Interviewer: The target is a bacterial phage tail protein with this sequence: MGTSATMTSGEQSGAVIRGVFDDPENISYAGQGVRVEGSSPSLFVRTDDVRQLRRGDTLTIGEENFWIDRISPDDGGSCHLWLGRGVPPAVNRRR

The starting minibinder is: DSLLIKYLSLLFKEYIKSIKYAKKIFPNNKKIYKKVIKQFKKYYIKFEKKLIKDIKKSKSPYEQKKFFQKYRLKFKKSVFLEVEKVESQ

Here is the predicted structure of the unmutated complex.
């Protein structure tokens, strides 16, 4: 089942990107304060849907804000948007 | 093992969600619906087998959780790609 992300930055603002969202920090049964390493939130997407997106672009999934930390290379027509939660760091905001 | 049973139940629930999703997006095309859910079943069986195998080899509850999340995610990605493929036709 797919998830919809809505872009909130740049010329793509308002655009809806469908994908598979993975948020390892939302795993309540993993125990208090324990995190799985390499567990950034991600959105698995069709590469063609995200060609115009860049690091630092912002989006919402549900009621939460995210920003694009990196876009993985294309792998057979799909890729991952690796996300940070909240507001992008100052260095990314000044791109 | 009670964690194995729990994770198999959770993966099965994800599979059931995929069937309901296919019915929602293909309500008037029984031929496409049946083709799609047949493919979803193949994905479910494949990842169920892999999950059982990996959990039986695991040495901790955290490894078991890691394997469950891996195969749940792979299943969700496979379902997503199958629906996108069919909708583009």
């Amino acid at each position: 089942m797919g998830t919809s992300a809505t872009m909130t930055s740049g010329e793509q603002s308002g655009a809806v990107i469908r994908g598979v969202f993975d948020d390892p920090e939302n795993i309540s049964y993993a125990g208090q304060g324990v995190r799985v390493e390499g567990s950034s939130p991600s959105l698995f997407v069709r590469t063609d849907d995200v060609r115009q997106l860049r690091r630092g672009d912002t989006l919402t999934i549900g009621e939460e804000n995210f920003w694009i930390d990196r876009i993985s290379p294309d792998d057979g027509g799909s890729c991952h948007l690796w996300l940070g939660r909240g507001v992008p760091p100052a260095v990314n905001r000044r791109r | 093992d009670s964690l194995l049973i729990k994770y198999l139940s959770l993966l099965f629930k994800e599979y059931i969600k995929s069937i309901k999703y296919a019915k929602k997006i293909f309500p008037n095309n029984k031929k496409i619906y049946k083709k799609v859910i047949k493919q979803f079943k193949k994905y479910y069986i494949k990842f169920e087998k892999k999950l059982i195998k990996d959990i039986k080899k695991s040495k901790s509850p955290y490894e078991q959780k890691k394997f469950f999340q891996k195969y749940r995610l792979k299943f969700k990605k496979s379902v997503f790609l199958e629906v996108e493929k069919v909708e583009s036709q």

Where does it sit?

Designer: Mainly through its third helix, it lies across the target's strand residues Arg18, Gly19, Val20, Asp22, Phe44 and His80, and reaches a helical patch at Ile27, Tyr29 and Ala30. Its first helix touches target Met1. All structures and binding outcomes here are computed predictions, not measurements.

Interviewer: Each round edits the working design, the best binder so far. What do K24E and V79A do?

Designer: The modelled interaction is about the same, so neither is kept. Binder position 24, in helix 1, has no steady target contact either way. In helix 3, Ala79 rests against target Met1, which valine only grazes, and binder Ser18 joins it, without evident benefit.

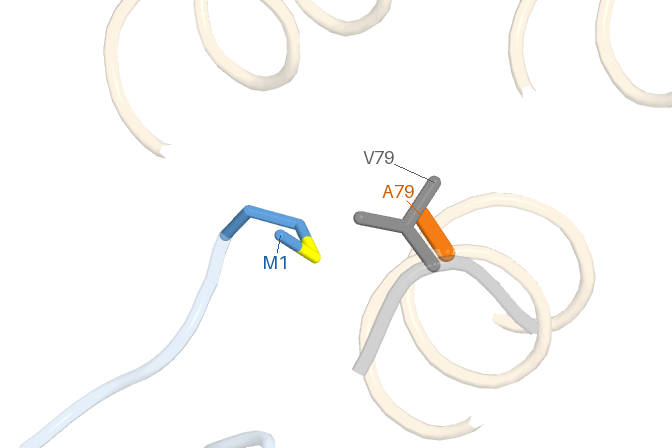
V79A is shown beside target Met1, with the old side chain gray, the new one orange and the target blue. Dashes in these pictures mark polar contacts in a single prediction; the text counts only contacts that most of the models share.

Interviewer: What about L73D with L81F?

Designer: The modelled interaction gets much weaker, with no reliable placement of the binder. These helix 3 leucines lie against target Asp22 and Phe44, respectively. Asp73 may repel that aspartate, or the larger Phe81 may not fit. Both leucines stay.

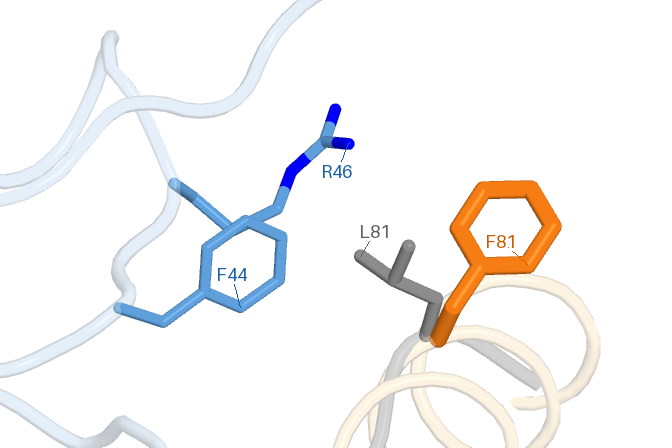
L81F is overlaid on the earlier pose beside target Phe44 and Arg46.

Interviewer: And P61Y with K77S?

Designer: Much weaker in the model, and the pose becomes uncertain. Binder Pro61 only brushes target Tyr29, whereas Lys77 lies along target Val20 and Phe44 and hydrogen bonds to His80. Serine is probably too short for that job, though P61Y could also contribute.

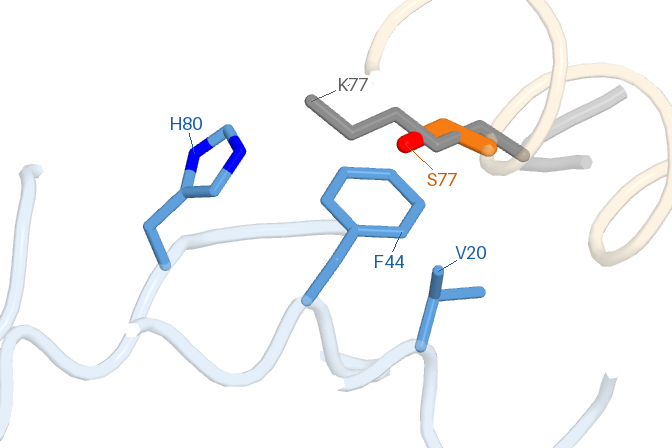
K77S is shown with target Val20, Phe44 and His80.

Interviewer: How do F80D and E84I fare?

Designer: The predicted interaction weakens sharply, leaving no dependable pose. In helix 3, Phe80 covers target Arg18, Gly19, Val20 and Phe44, while Glu84 forms a salt bridge with that arginine. Putting a charge on a largely nonpolar surface and removing a charge pair could both hurt.

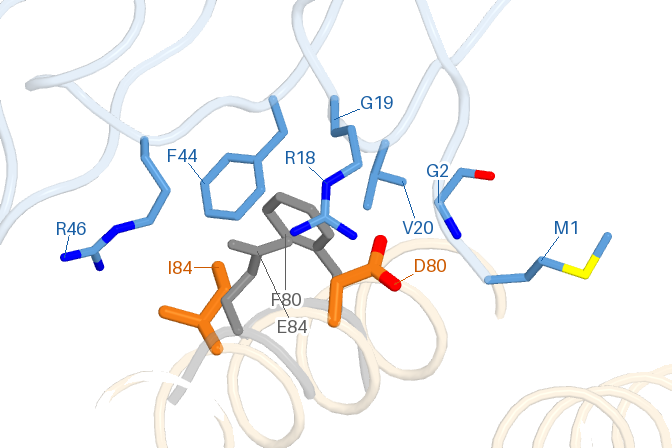
F80D and E84I are overlaid on the earlier pose near target Arg18, Gly19, Val20 and Phe44.

Interviewer: What happens with Y7S and F80N?

Designer: Again the modelled interaction is far weaker and the placement unclear. Binder Tyr7, in helix 1, has no steady target contact here, so the likelier cause is replacing the broad Phe80 ring with a small polar amide.

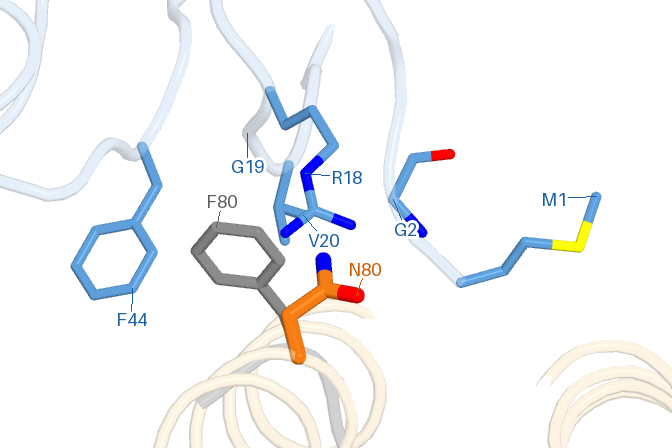
F80N is overlaid on the earlier pose near target Arg18, Gly19, Val20 and Phe44.

Interviewer: Next, K65V with L73Y?

Designer: The modelled interaction gets weaker. In helix 3, Lys65 reaches target Ile27, Tyr29 and Ala30, and the shorter valine loses them. Tyr73 keeps target Asp22, adds Val20 and hydrogen bonds to His80, but binder Lys77 loses its own bond to that histidine. The starting binder remains the working design.

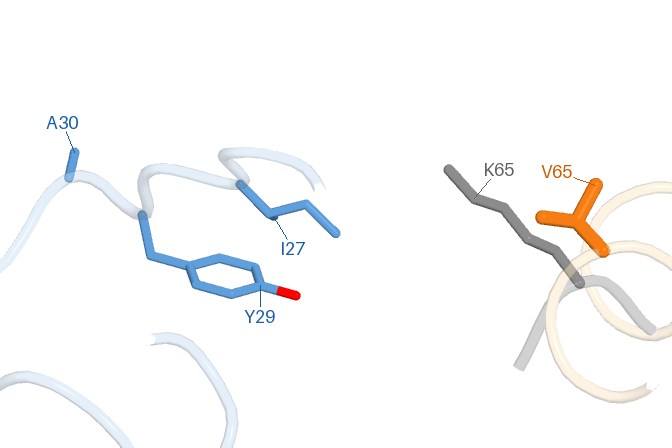
K65V is shown with target Ile27, Tyr29 and Ala30.

Interviewer: What of L73I and K77Y?

Designer: The predicted interaction is much weaker, with no trustworthy pose to inspect. Isoleucine branches closer to the backbone and may fit target Asp22 less well. A rigid tyrosine may also suit target Val20, Phe44 and His80 less than flexible lysine does.

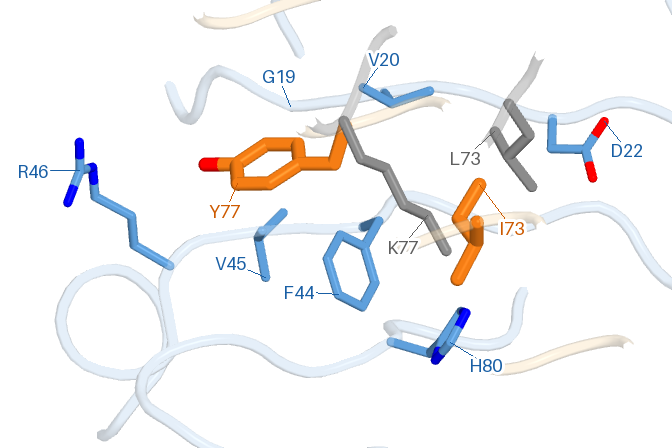
K77Y and L73I are shown near target Val20, Asp22, Phe44 and His80.

Interviewer: And K17E with Q69R?

Designer: The modelled interaction gets stronger, and both edits enter the working design. In helix 3, Gln69 rests on target Ile27, whereas Arg69 forms a salt bridge with target Asp22. That charge pairing plausibly helps, although Glu17 in helix 1, now grazing target Met1, may share the credit.

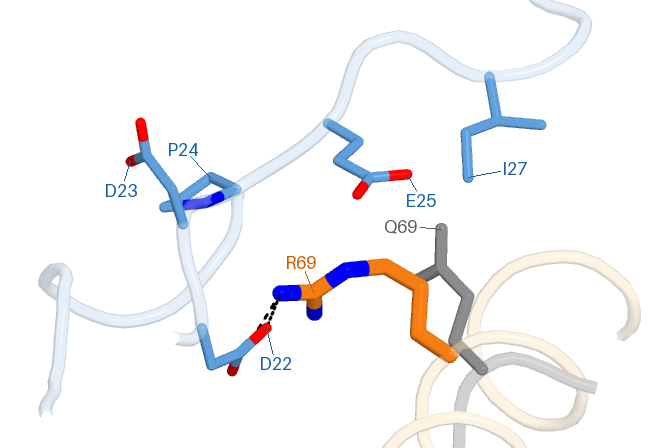
Q69R is shown near target Asp22, Pro24 and Ile27.

Interviewer: What do Y62L and K77Y give?

Designer: A far weaker modelled interaction, so both are dropped. Binder position 62, in helix 3, shifts from target Val34 to Val36. Tyr77 retains lysine's partners, including the hydrogen bond, and binder Arg72 gains a salt bridge with target Asp22. However, binder Phe80 loses target Phe44 and picks up Gly2. Perhaps the new ring disturbs its neighbor, but the contacts don't fully explain so large a loss.

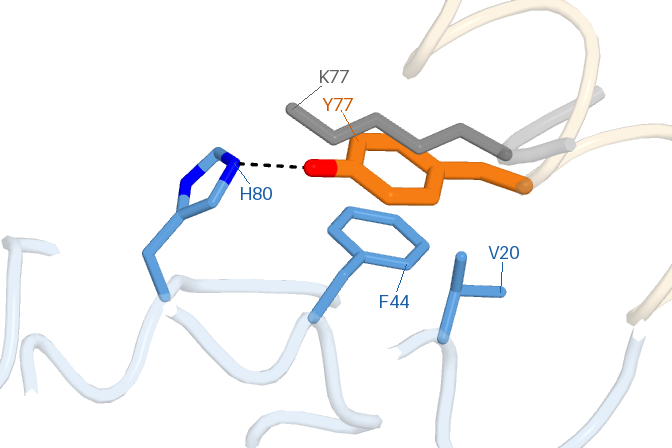
K77Y is shown with target Val20, Phe44 and His80.

Interviewer: How about K66L and F80L?

Designer: Predicted binding weakens greatly, and the pose is unresolved. Binder Lys66, in helix 3, has no steady target partner, while Phe80 by now also reaches target Arg46. If F80L is responsible, being hydrophobic is not enough there, and the ring's size or flatness matters.

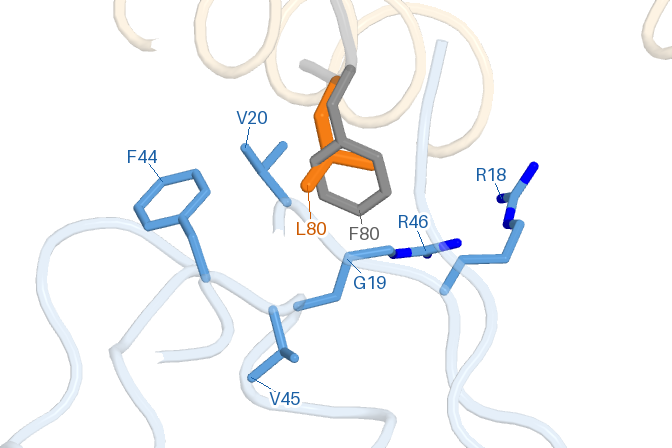
F80L is shown near target Arg18, Gly19, Val20, Phe44 and Arg46.

Interviewer: What follows from Y33F and K65L?

Designer: The modelled interaction strengthens, and both are carried forward. Binder Lys65 at this stage touches target Val36, while Leu65 spreads across Ala30, Val34 and Val36, a nonpolar patch that should suit leucine. Binder Lys6 also gains a hydrogen bond to the backbone of target Tyr29. Position 33, in helix 2, makes no steady contact either way, though an indirect effect is possible.

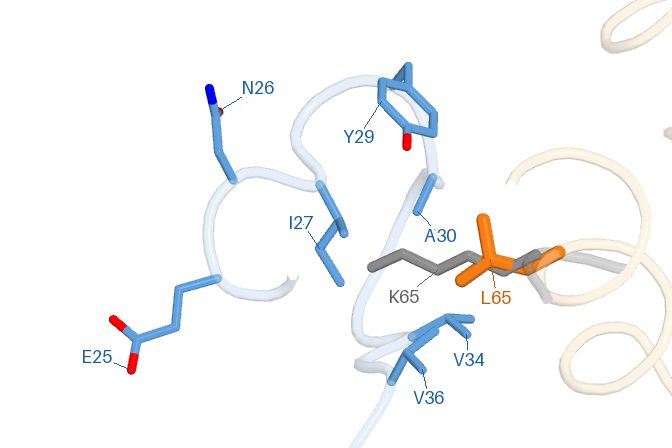
K65L is shown near target Ile27, Tyr29, Ala30, Val34 and Val36.

Interviewer: And F40I with I45K?

Designer: The predicted interaction is essentially unchanged, and the working design stands. Neither helix 2 position engages the target before or after. Binder Tyr21 gains contact with target Gly2, to no clear effect.

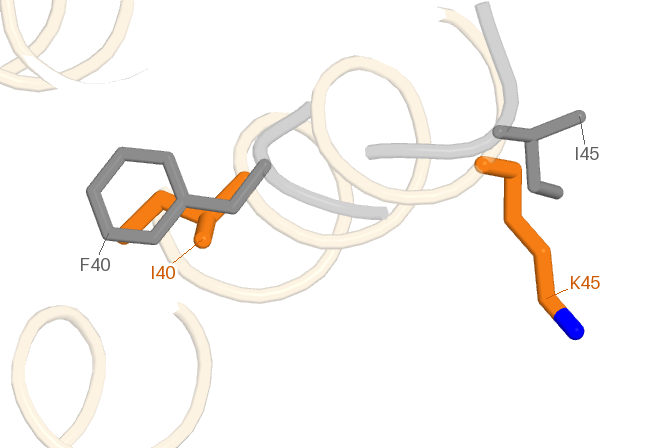
F40I and I45K are shown with no target residue close enough to draw.

Interviewer: What about E17K and L81Y?

Designer: The modelled interaction gets much weaker. Binder position 17 skims target Met1 with either charge. Leu81 sits against target Phe44, but Tyr81 leaves it and only brushes Gly76 and Ser78, and binder Lys6 loses its hydrogen bond to target Tyr29. Lost hydrophobic contact is a plausible cause, though reversing K17E may matter too.

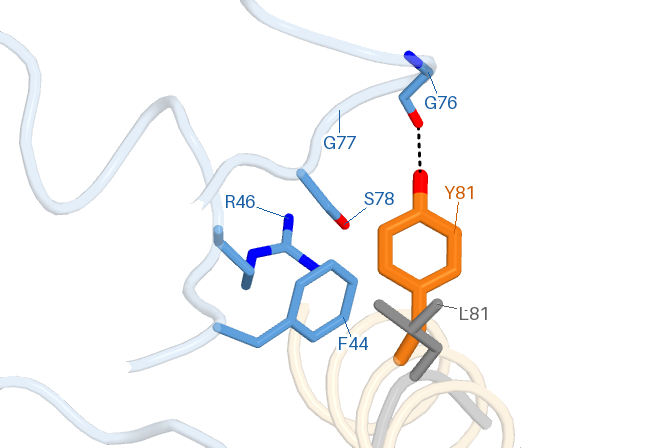
L81Y is shown near target Phe44, Gly76 and Ser78.

Interviewer: How does the round with E14D and F40I go?

Designer: It gives a stronger modelled interaction, and both edits join the working design. In helix 1, the shorter Asp14 touches target Met1 just as glutamate does. Binder Lys6 and Tyr7 now settle against target Tyr29, and binder Tyr21 against target Gly2, suggesting that helix 1 seats more closely. Ile40 has no steady target contact, and its earlier neutral result came with I45K, so neither edit is isolated.

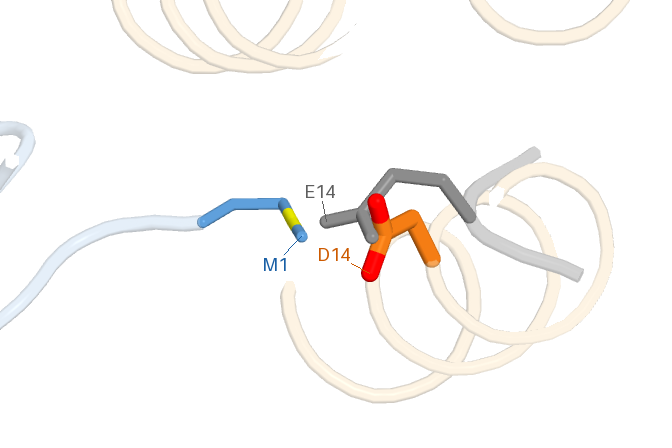
E14D is shown beside target Met1.

Interviewer: Then I5K with K35M?

Designer: The predicted interaction weakens, so neither stays. These positions, in helices 1 and 2, make no steady target contact before or after, yet binder Tyr62 loses its contact with target Arg35. The effect seems indirect, and the contacts don't show how it arises.

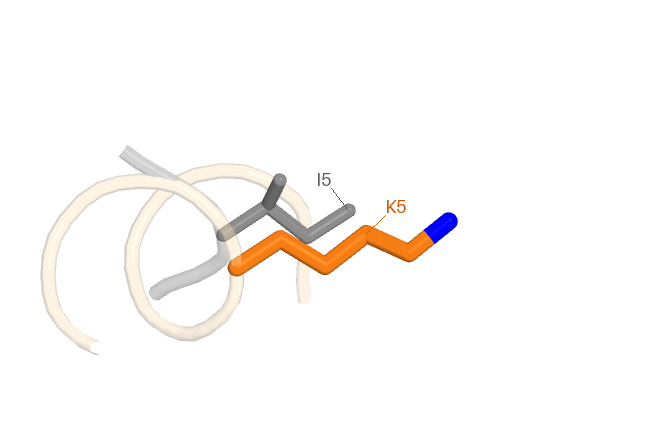
I5K is shown with no target residue close enough to draw.

Interviewer: What do K20E and Y43F do?

Designer: They leave the modelled interaction about level and aren't adopted. The charge reversal in helix 1 and the lost hydroxyl in helix 2 both fall outside the interface, which may be why they are tolerated.

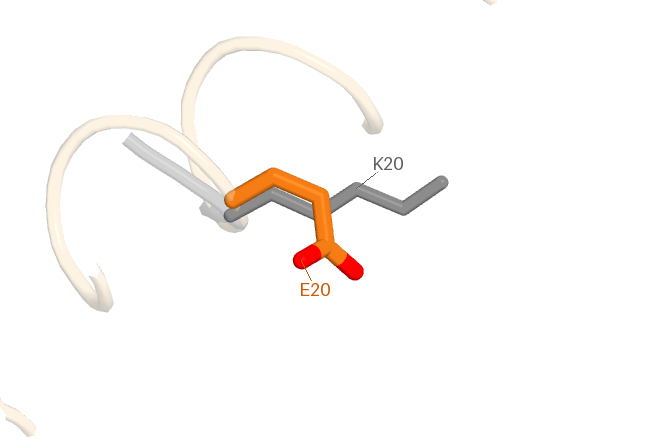
K20E is shown with no target residue in drawing range.

Interviewer: And S18A with Y62K?

Designer: Predicted strength holds about steady, so the working design is unchanged. Binder position 18, in helix 1, touches target Met1 as serine or alanine. Position 62 trades tyrosine's contact with target Arg35 for lysine's salt bridge with target Glu37, possibly an even exchange.

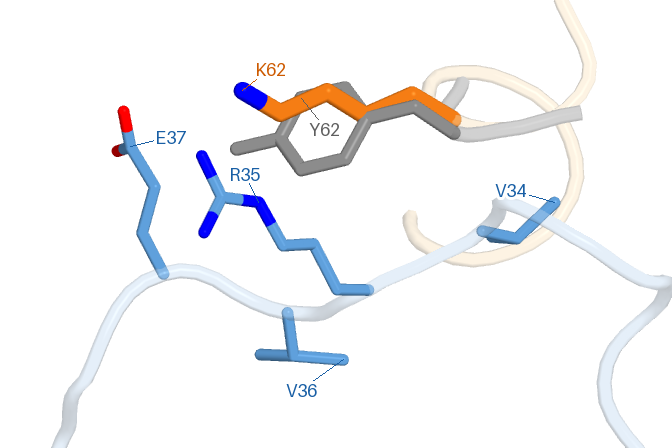
Y62K is shown with target Val34, Arg35, Val36 and Glu37.

Interviewer: What comes of S18D and K77Q?

Designer: A weaker modelled interaction, and neither is kept. Asp18 still touches target Met1, though it brings a charge to a nonpolar side chain. Gln77 keeps target Val20 and Phe44 but loses His80, hydrogen bond included, which may be costly. Binder Tyr21, Arg69 and Lys76 also lose target Gly2, Val36 and Met1, respectively.

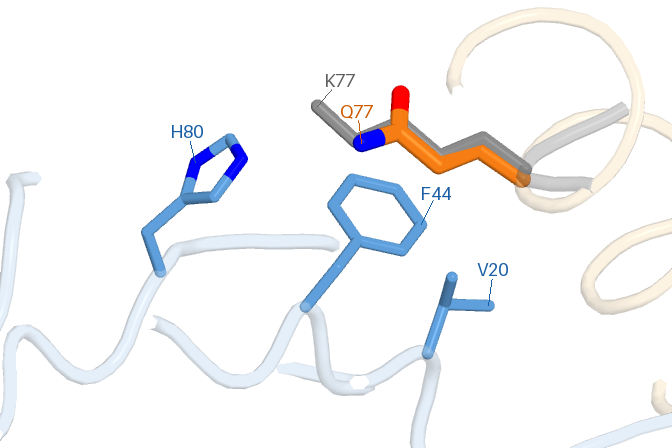
K77Q is shown with target Val20, Phe44 and His80.

Interviewer: How about K76I and K77R?

Designer: The modelled interaction becomes far weaker. In helix 3, Ile76 keeps lysine's contacts with target Met1 and Val20. Arg77 stays on target Val20 and Phe44 but loses His80, suggesting that positive charge alone cannot replace lysine's fit. Binder Tyr7 loses target Tyr29, and binder Phe80 loses target Arg46. Binder Glu84 is no longer close to the like charge of target Asp49, but any relief is evidently too small.

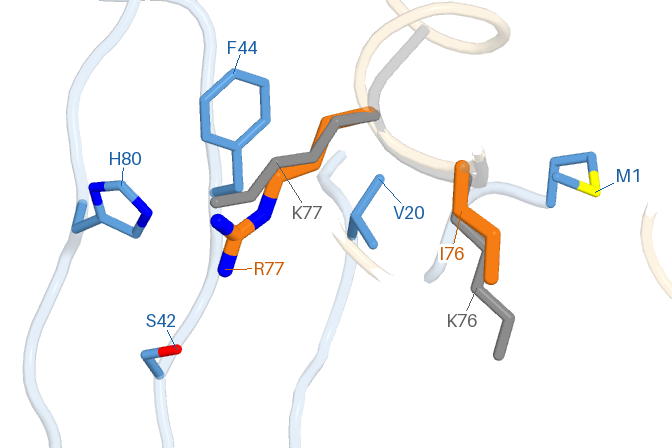
K77R and K76I are shown near target Met1, Val20, Phe44 and His80.

Interviewer: Which design is best overall?

Designer: The one carrying E14D, K17E, Y33F, F40I, K65L and Q69R. Its modelled interaction is much stronger than the starting binder's, and its interface is predicted with confidence. Its sequence is: DSLLIKYLSLLFKDYIESIKYAKKIFPNNKKIFKKVIKQIKKYYIKFEKKLIKDIKKSKSPYEQLKFFRKYRLKFKKSVFLEVEKVESQ

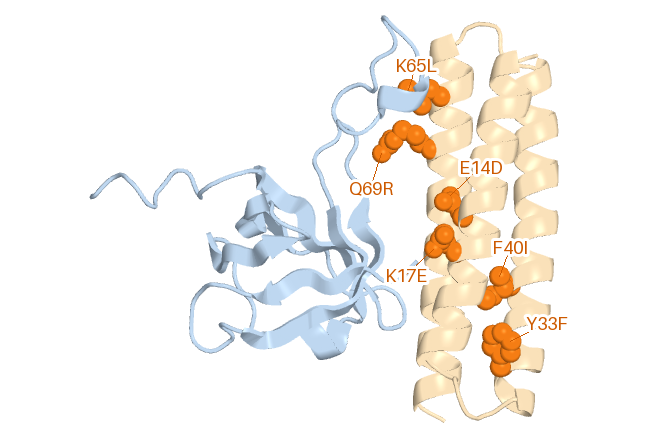
The final complex shows the target in pale blue and the binder in pale orange, with side chains that differ from the start as orange spheres.

Interviewer: So what does this target want from a binder?

Designer: The predictions favor a helix anchored on the target's strands. They favor a broad aromatic ring at binder position 80, over target Gly19, Val20 and Phe44, with leucine at 81 beside it. At 77 they favor lysine, whose chain covers target Val20 and Phe44 while its tip bonds to His80. Binder Leu73 rests on target Asp22, and the acidic binder residues Glu84 and Glu87 pair with target Arg18.

Beyond that core, they favor arginine at 69 opposite target Asp22, and leucine at 65, nonpolar and long enough to span target Ile27, Tyr29, Ala30, Val34 and Val36. Helix 1 adds support, with Lys6, Tyr7 and Leu10 on target Tyr29, and Asp14, Ser18 and Tyr21 on target Met1.

They argue against small or polar residues at binder position 80, aromatic rings at 81, valine at 65, and every replacement tried at 73 or 77, even conservative ones. Since the edits come in pairs, each single-position preference remains an inference.